The binder covers a stretch of β-strands on a DUF3168 domain-containing protein, together with the loops and helical residues beside them. This surface mixes hydrophobic side chains with polar ones and with backbone groups available for hydrogen bonding.

Target sequence: MISTISELLESHLYTIANQLNLQIVYKNIAATPNDEIYLKSNILPAITTCFDLDGESRIYKGVYQVSVVAPINTGKSRSQQIVESIIKHFQLNLELKKGTFSLYINSVPSAYPAITDKTTYTIPISMNYRADTI

Starting binder, a 69-residue minibinder: SEKIKKMIEELRNVKSSEEFAIAQESYMNLLEEIGKNGDASSKEIKELFDTYFEKHAKAMAEYEREHHQ

In silico complex, binder last:
């Protein structure tokens, strides 16, 4: 289920964010940390998977994107260390489970070139996931 | 960069959730390829992600309307 996918992915993100002392900003939240590095979480489920299977067993695919957002004047050493930690935390073939529902990281998480704004730069990290029900 | 431009065009031409589902598979494969190569510019990546996020939101909204009875 999409809500179970969100719970698994975002709970797993919370674990590493807490270890790194970082806040997570979810979609539709207006408040942003002042002068701090923070994370954004975006889950983008694939639609075809929802149509291809009827009945008791479904395969769910999608994109999980975690973005490291830093103030524009922040040195890249710390933000890059955070990126590397997140990539390792969501490594290929990671399994996240709730009951008989299993989610796997289905591609090597990849960081992309920083996207610069007037006040921040953002390093996107994207990975594919696959989730199965029994 | 040519693959990224083609993907952006494909996404922009999507008119339904069914068409988006097809484009979505190509997008996921392209992300894997770009991630391995690391050669895409930040401008191209921003445009690709913005386009995908926009089209994904529209496709999800259409899908939910079709499956609410």
């Amino acid at each position: 289920m999409i809500s179970t996918i969100s719970e698994l992915l975002e709970s797993h993100l919370y674990t590493i964010a807490n270890q790194l002392n970082l806040q997570i900003v979810y979609k539709n939240i207006a408040a942003t940390p002042n002068d701090e590095i923070y994370l954004k979480s975006n889950i983008l489920p694939a639609i075809t998977t929802c149509f291809d299977l009827d009945g008791e067993s479904r395969i769910y695919k999608g994109v999980y994107q975690v973005s490291v957002v830093a103030p524009i004047n922040t040195g890249k050493s710390r933000s890059q260390q955070i990126v590397e930690s997140i990539i390792k935390h969501f490594q290929l073939n990671l399994e996240l489970k709730k009951g008989t529902f299993s989610l796997y990281i289905n591609s090597v998480p990849s960081a992309y070139p920083a996207i610069t704004d007037k006040t921040t730069y953002t390093i996107p990290i994207s990975m594919n996931y696959r989730a199965d029900t029994i | 960069s040519e693959k990224i431009k083609k993907m952006i065009e494909e996404l922009r031409n999507v008119k339904s959730s069914e068409e988006f589902a097809i484009a979505q598979e190509s997008y996921m494969n392209l992300l894997e390829e770009i991630g391995k190569n690391g050669d895409a510019s930040s401008k191209e990546i921003k445009e690709l992600f913005d386009t995908y996020f926009e089209k994904h939101a529209k496709a999800m909204a259409e899908y939910e309307r079709e499956h609410h009875q």

The binder presents its second and third helices to a patch that takes in target L44 and I47, the strand residues V63 and Q65, and the loop bearing Y112. All structures here are computed, not measured, as is every verdict on whether binding rises, falls or holds. Each candidate is built from the incumbent, the best design so far, and compared with it.

## Candidate 1: I34T and Y52A

Variant I34T/Y52A, assessed against the target, shows a large predicted loss in affinity. In the starting binder, I34 on helix 2 rests against target Y112, and Y52 on helix 3 against target L44. The variant cannot be placed reliably, so its contacts are unknown. Both replacements remove hydrophobic surface, and either could be responsible. The starting design stays.

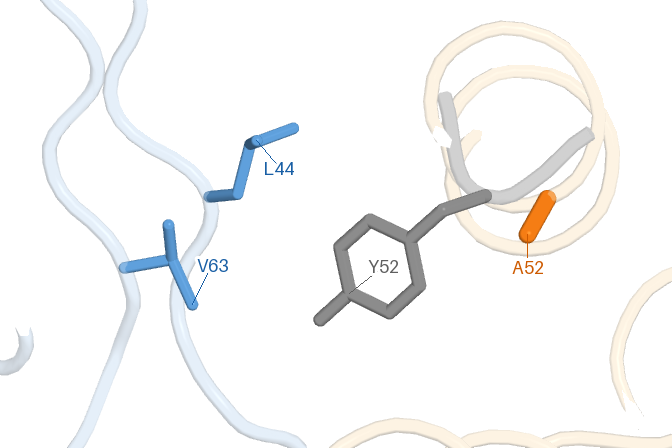
Binder Y52A, overlaid on the earlier pose near target L44 and V63, with the old side chain gray, the new one orange and target residues blue. Throughout, dashed lines are the polar contacts of just the one model drawn; the description keeps to bonds found in a majority of the models.

## Candidate 2: L31I

Under L31I, binding is predicted to improve. Binder L31, on helix 2, contacts target V63 and makes a backbone hydrogen bond to target Y112. Isoleucine keeps the bond and shifts its packing to Y112. Branching nearer the backbone may suit that ring, enough to offset binder Y63 losing contact with target C50 and F51. This variant becomes the incumbent.

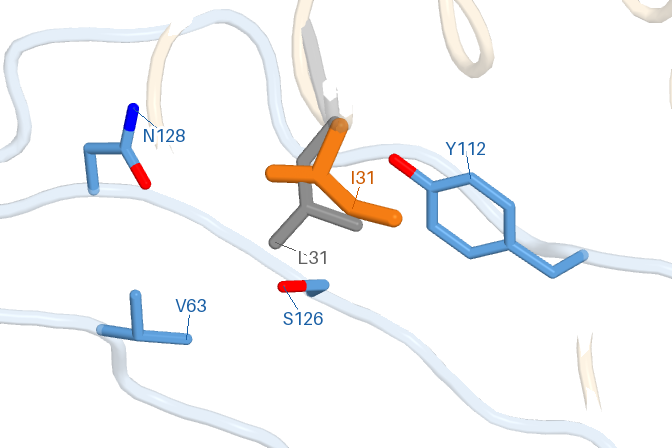
Binder L31I among target V63, Y112, S126 and N128.

## Candidate 3: Y52W and F53H

With Y52W and F53H, the binder is expected to rank below the incumbent. Tryptophan, though larger, only grazes the target L44 that tyrosine covered. Binder F53 lies across target N42, L44 and Q65; histidine keeps L44 and hydrogen-bonds to Q65 but leaves N42.

Elsewhere, binder E25 gains a salt bridge to target K61, while binder Q24 loses its bond to the backbone of target P45. The new polar contacts apparently do not repay the losses, and neither replacement is kept.

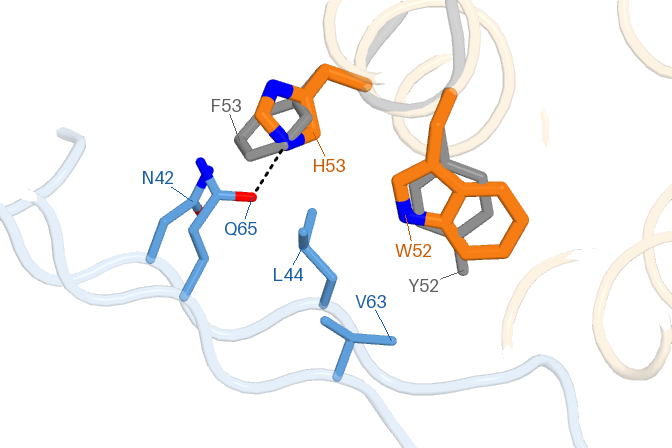
Binder Y52W and F53H beside target N42, L44, V63 and Q65.

## Candidate 4: S17Y and F53Y

In the S17Y/F53Y variant, the modelled interaction is weakened. Binder position 17, on helix 2, goes from skimming target I47 to resting against it. Binder Y53 retains the partners of phenylalanine and adds a hydrogen bond to target Q65. These contacts do not explain the decline, although stripping water from a hydroxyl can be costly. The incumbent stands.

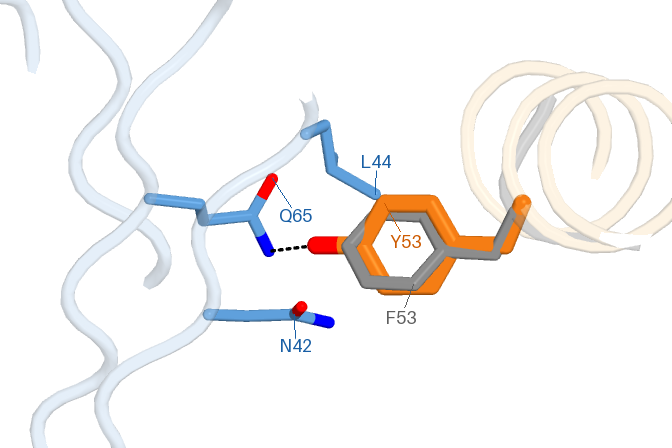
Binder F53Y with target N42, L44 and Q65.

## Candidate 5: S17Y and S41T

Variant S17Y/S41T gives a computed gain in affinity. Like the serines they replace, binder Y17 and the loop residue T41 only brush target I47 and P113, respectively. Neighbouring binder S42, however, trades contact with target P113 for a hydrogen bond to the backbone of target A114, suggesting a local adjustment.

Both replacements carry forward, though neither can be credited alone. Since S17Y is accommodated here, F53Y looks the likelier liability in candidate 4.

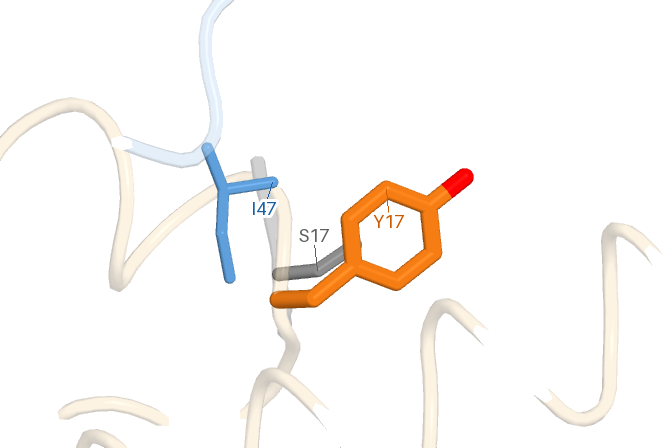
Binder S17Y near target I47.

## Candidate 6: E32N and K36E

Under E32N and K36E, predicted binding is about the same. On helix 2, binder E32 leans on target S107, whereas the shorter asparagine only just reaches target S107 and N128. Binder position 36 has marginal contact with target S110 whichever charge it bears, and binder Y27 slips off target V63. Charge seems to matter little here, unless the two effects cancel. The incumbent is retained.

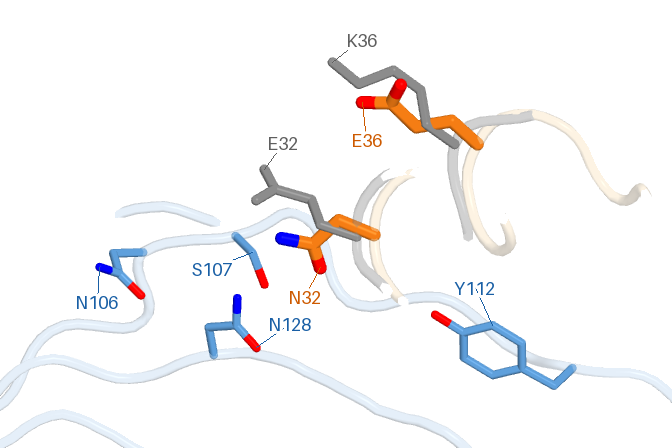
Binder E32N and K36E with target N106, S107, Y112 and N128.

## Candidate 7: E32P and S42A

With E32P and S42A, the binder is predicted to rank above the incumbent. Binder P32 keeps the contact with target S107. On helix 3, binder A42 gives up the bond to target A114 and lies loosely beside that loop.

The contacts offer no clear reason for the gain. Proline usually disrupts a helix, but its restricted backbone might favor a useful local shape here. The pair enters the incumbent together.

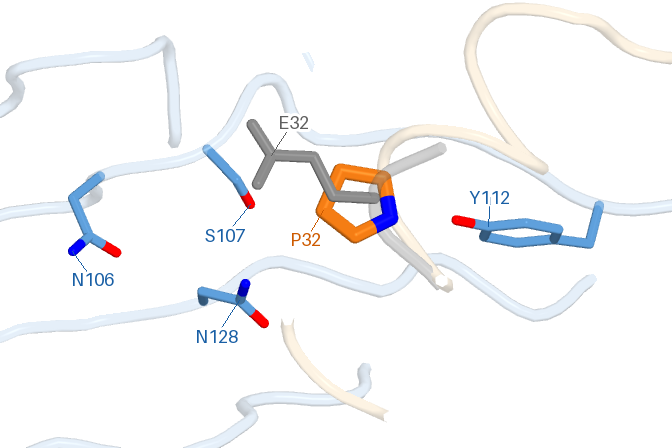
Binder E32P with target N106, S107, Y112 and N128.

## Candidate 8: Q24V and A42S

In the Q24V/A42S variant, the computed interaction is greatly weakened. Binder Q24, on helix 2, hydrogen-bonds to the backbone of target P45 and I47 and lies against target A46. No trustworthy pose emerges for the variant, but a valine side chain cannot make those bonds. As A42S restores a residue found in earlier incumbents, Q24V is the stronger suspect. Both are discarded.

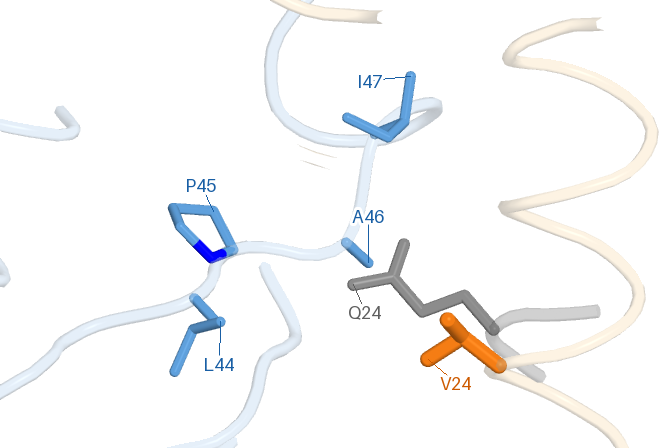
Binder Q24V, overlaid on the earlier pose beside target L44, P45, A46 and I47.

## Candidate 9: Q24V and Y52M

Variant Q24V/Y52M shows a steep loss in predicted affinity. The binder again loses the amide that bonds to the target backbone, and a flexible methionine replaces its ring against target L44. The new binding geometry is uncertain. A second large decline involving Q24V strengthens the case for glutamine without isolating it. The incumbent is unchanged.

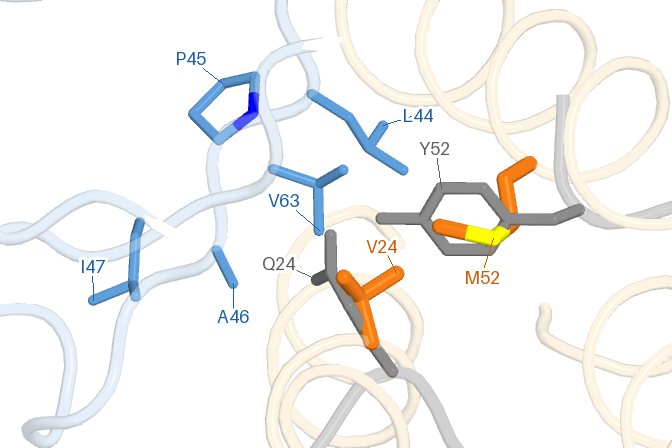
Binder Q24V and Y52M with target L44, P45, A46, I47 and V63.

## Candidate 10: F20D and E25Y

Under F20D and E25Y, modelled binding is severely impaired. On helix 2, binder F20 covers target I47, while binder E25 hardly reaches target K61. The variant has no dependable placement. Putting a carboxylate where a ring shields a hydrophobic side chain is a plausible cause, though the added tyrosine may contribute. Neither replacement is adopted.

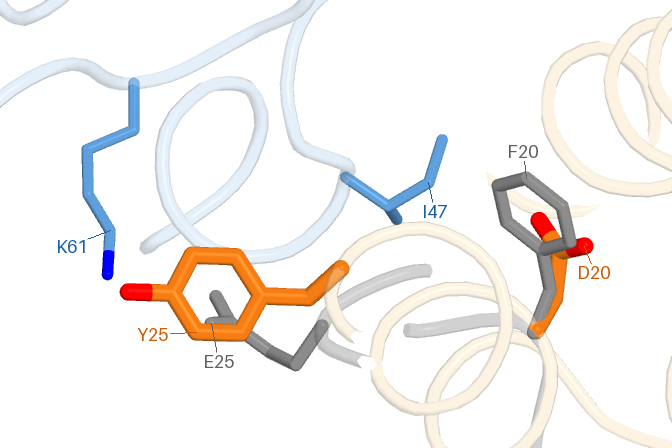
Binder F20D and E25Y, overlaid on the earlier pose near target I47 and K61.

## Candidate 11: I45L and F53E

With I45L and F53E, the binder is expected to fall far below the incumbent. On helix 3, binder L45 meets target Y112 and P113 as isoleucine does. Binder E53 keeps target L44 and hydrogen-bonds to target Q65, but loses target N42; binder F49 also parts from Q65. A charge beside L44 is probably a poor substitute for a ring. The pair is dropped.

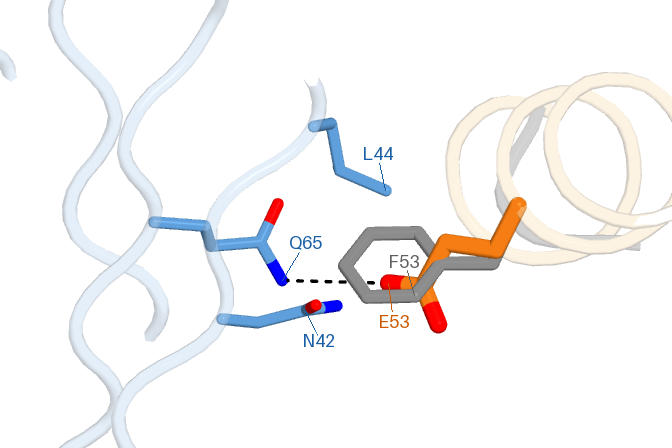
Binder F53E with target N42, L44 and Q65.

## Candidate 12: Y17F and F53M

In the Y17F/F53M variant, the predicted interaction is weakened. Binder position 17 exchanges a faint contact with target I47 for packing against target F51. Binder M53 holds target N42 but loses target L44 and Q65. This suggests that position 53 needs the breadth of a ring as well as hydrophobicity, although Y17F is not tested separately. The incumbent remains.

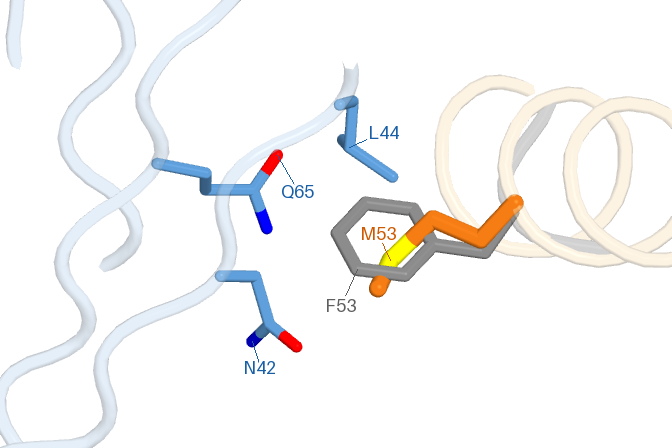
Binder F53M with target N42, L44 and Q65.

## Candidate 13: G35V

Variant G35V gives a large computed loss in affinity. Binder G35, on helix 2, scarcely meets target S110 and Y112, and valine engages both. Binder Y52 also gains target V63, but binder M28 and P32 lose target K61 and S107, respectively. The added bulk may lever the helix out of position, so glycine stays.

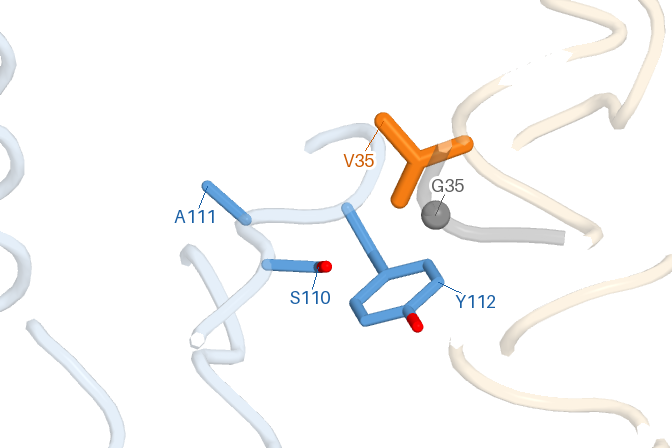
Binder G35V beside target S110, A111 and Y112.

## Candidate 14: A40T and F49D

Under A40T and F49D, binding is predicted to be sharply impaired. Threonine at binder loop position 40 firms up a slight contact with target P113. Binder F49, on helix 3, nests among target Q65, Y112 and P124, whereas aspartate offers only a hydrogen bond to Q65.

Helix 2 changes partners too: binder I31 moves its backbone bond from target Y112 to S110, and binder P32 leaves target S107. Losing the ring probably drives the decline. Neither replacement is kept.

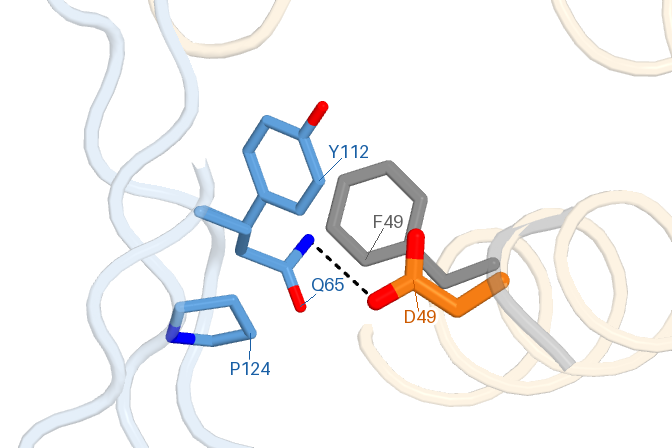
Binder F49D among target Q65, Y112 and P124.

## Candidate 15: H56N

With H56N, the binder is expected to rank below the incumbent. At this helix 3 position, both side chains contact target L44 and hydrogen-bond to the backbone of target P45. Nearby, however, binder A59 loses target I47. The histidine ring may set a spacing that the smaller amide cannot maintain. Histidine is retained.

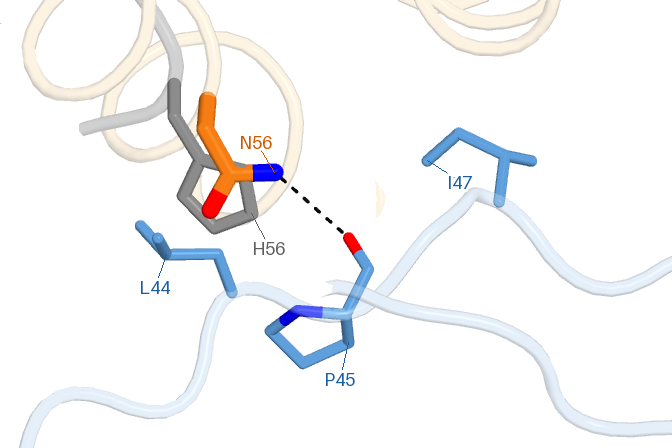
Binder H56N with target L44, P45 and I47.

## Candidate 16: A40H and T41I

In the A40H/T41I variant, the modelled interaction is much weaker. Binder loop residues A40 and T41 have only glancing contact with target P113, and the variant's pose is too uncertain to read, so contacts leave the result unexplained. Larger side chains might disturb the turn between the helices. The incumbent holds.

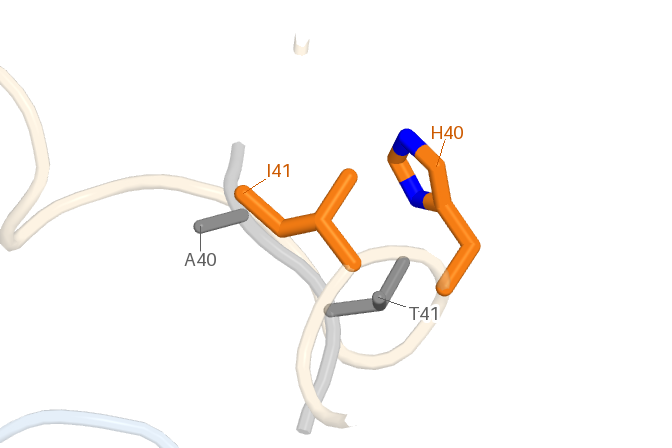
Binder A40H and T41I, overlaid on the earlier pose, with no target residue near enough to be drawn.

## What the target asks of a binder

The best design is candidate 7, which carries S17Y, L31I, E32P, S41T and S42A. It is predicted to bind far better than the start, with a confidently modelled interface.

Final sequence: SEKIKKMIEELRNVKSYEEFAIAQESYMNLIPEIGKNGDATAKEIKELFDTYFEKHAKAMAEYEREHHQ

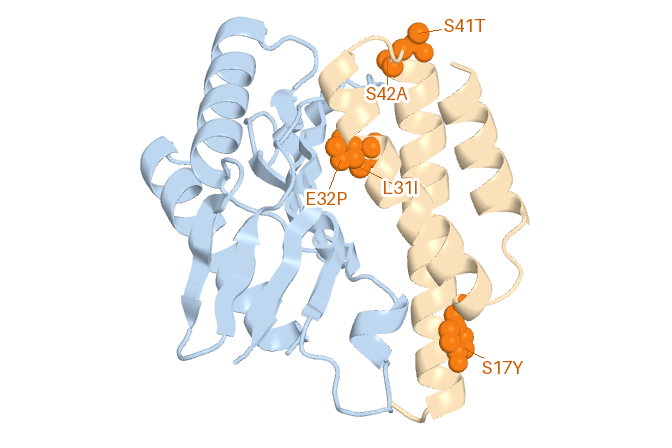
The whole final complex, with the target pale blue, the binder pale orange and side chains that differ from the start as orange spheres.

The predictions favor hydrophobic cover for three target residues: I47 by binder F20, A59 and M60; L44 by binder Y52 and F53; and Y112 by binder I31, I34, I45 and F49. Binder Y27 and M28 add cover over target V63. Within the binder, isoleucine is preferred to leucine at 31, the only gain traced to a single replacement. Phenylalanine appears best at 53, although every alternative comes with a second replacement.

Polar side chains are favored where the target exposes its backbone at P45 and I47, which calls for glutamine at binder position 24 and histidine at 56. The binder pairs Y17/T41 and P32/A42 are also favored, for less clear reasons.

The predictions argue against acidic residues in place of the binder's rings at 20, 49 and 53, against bulk at G35, and against enlarging loop positions 40 and 41 together. They also discourage giving up a phenylalanine for a hydrogen bond to target Q65: every candidate that makes this trade is predicted to bind less well.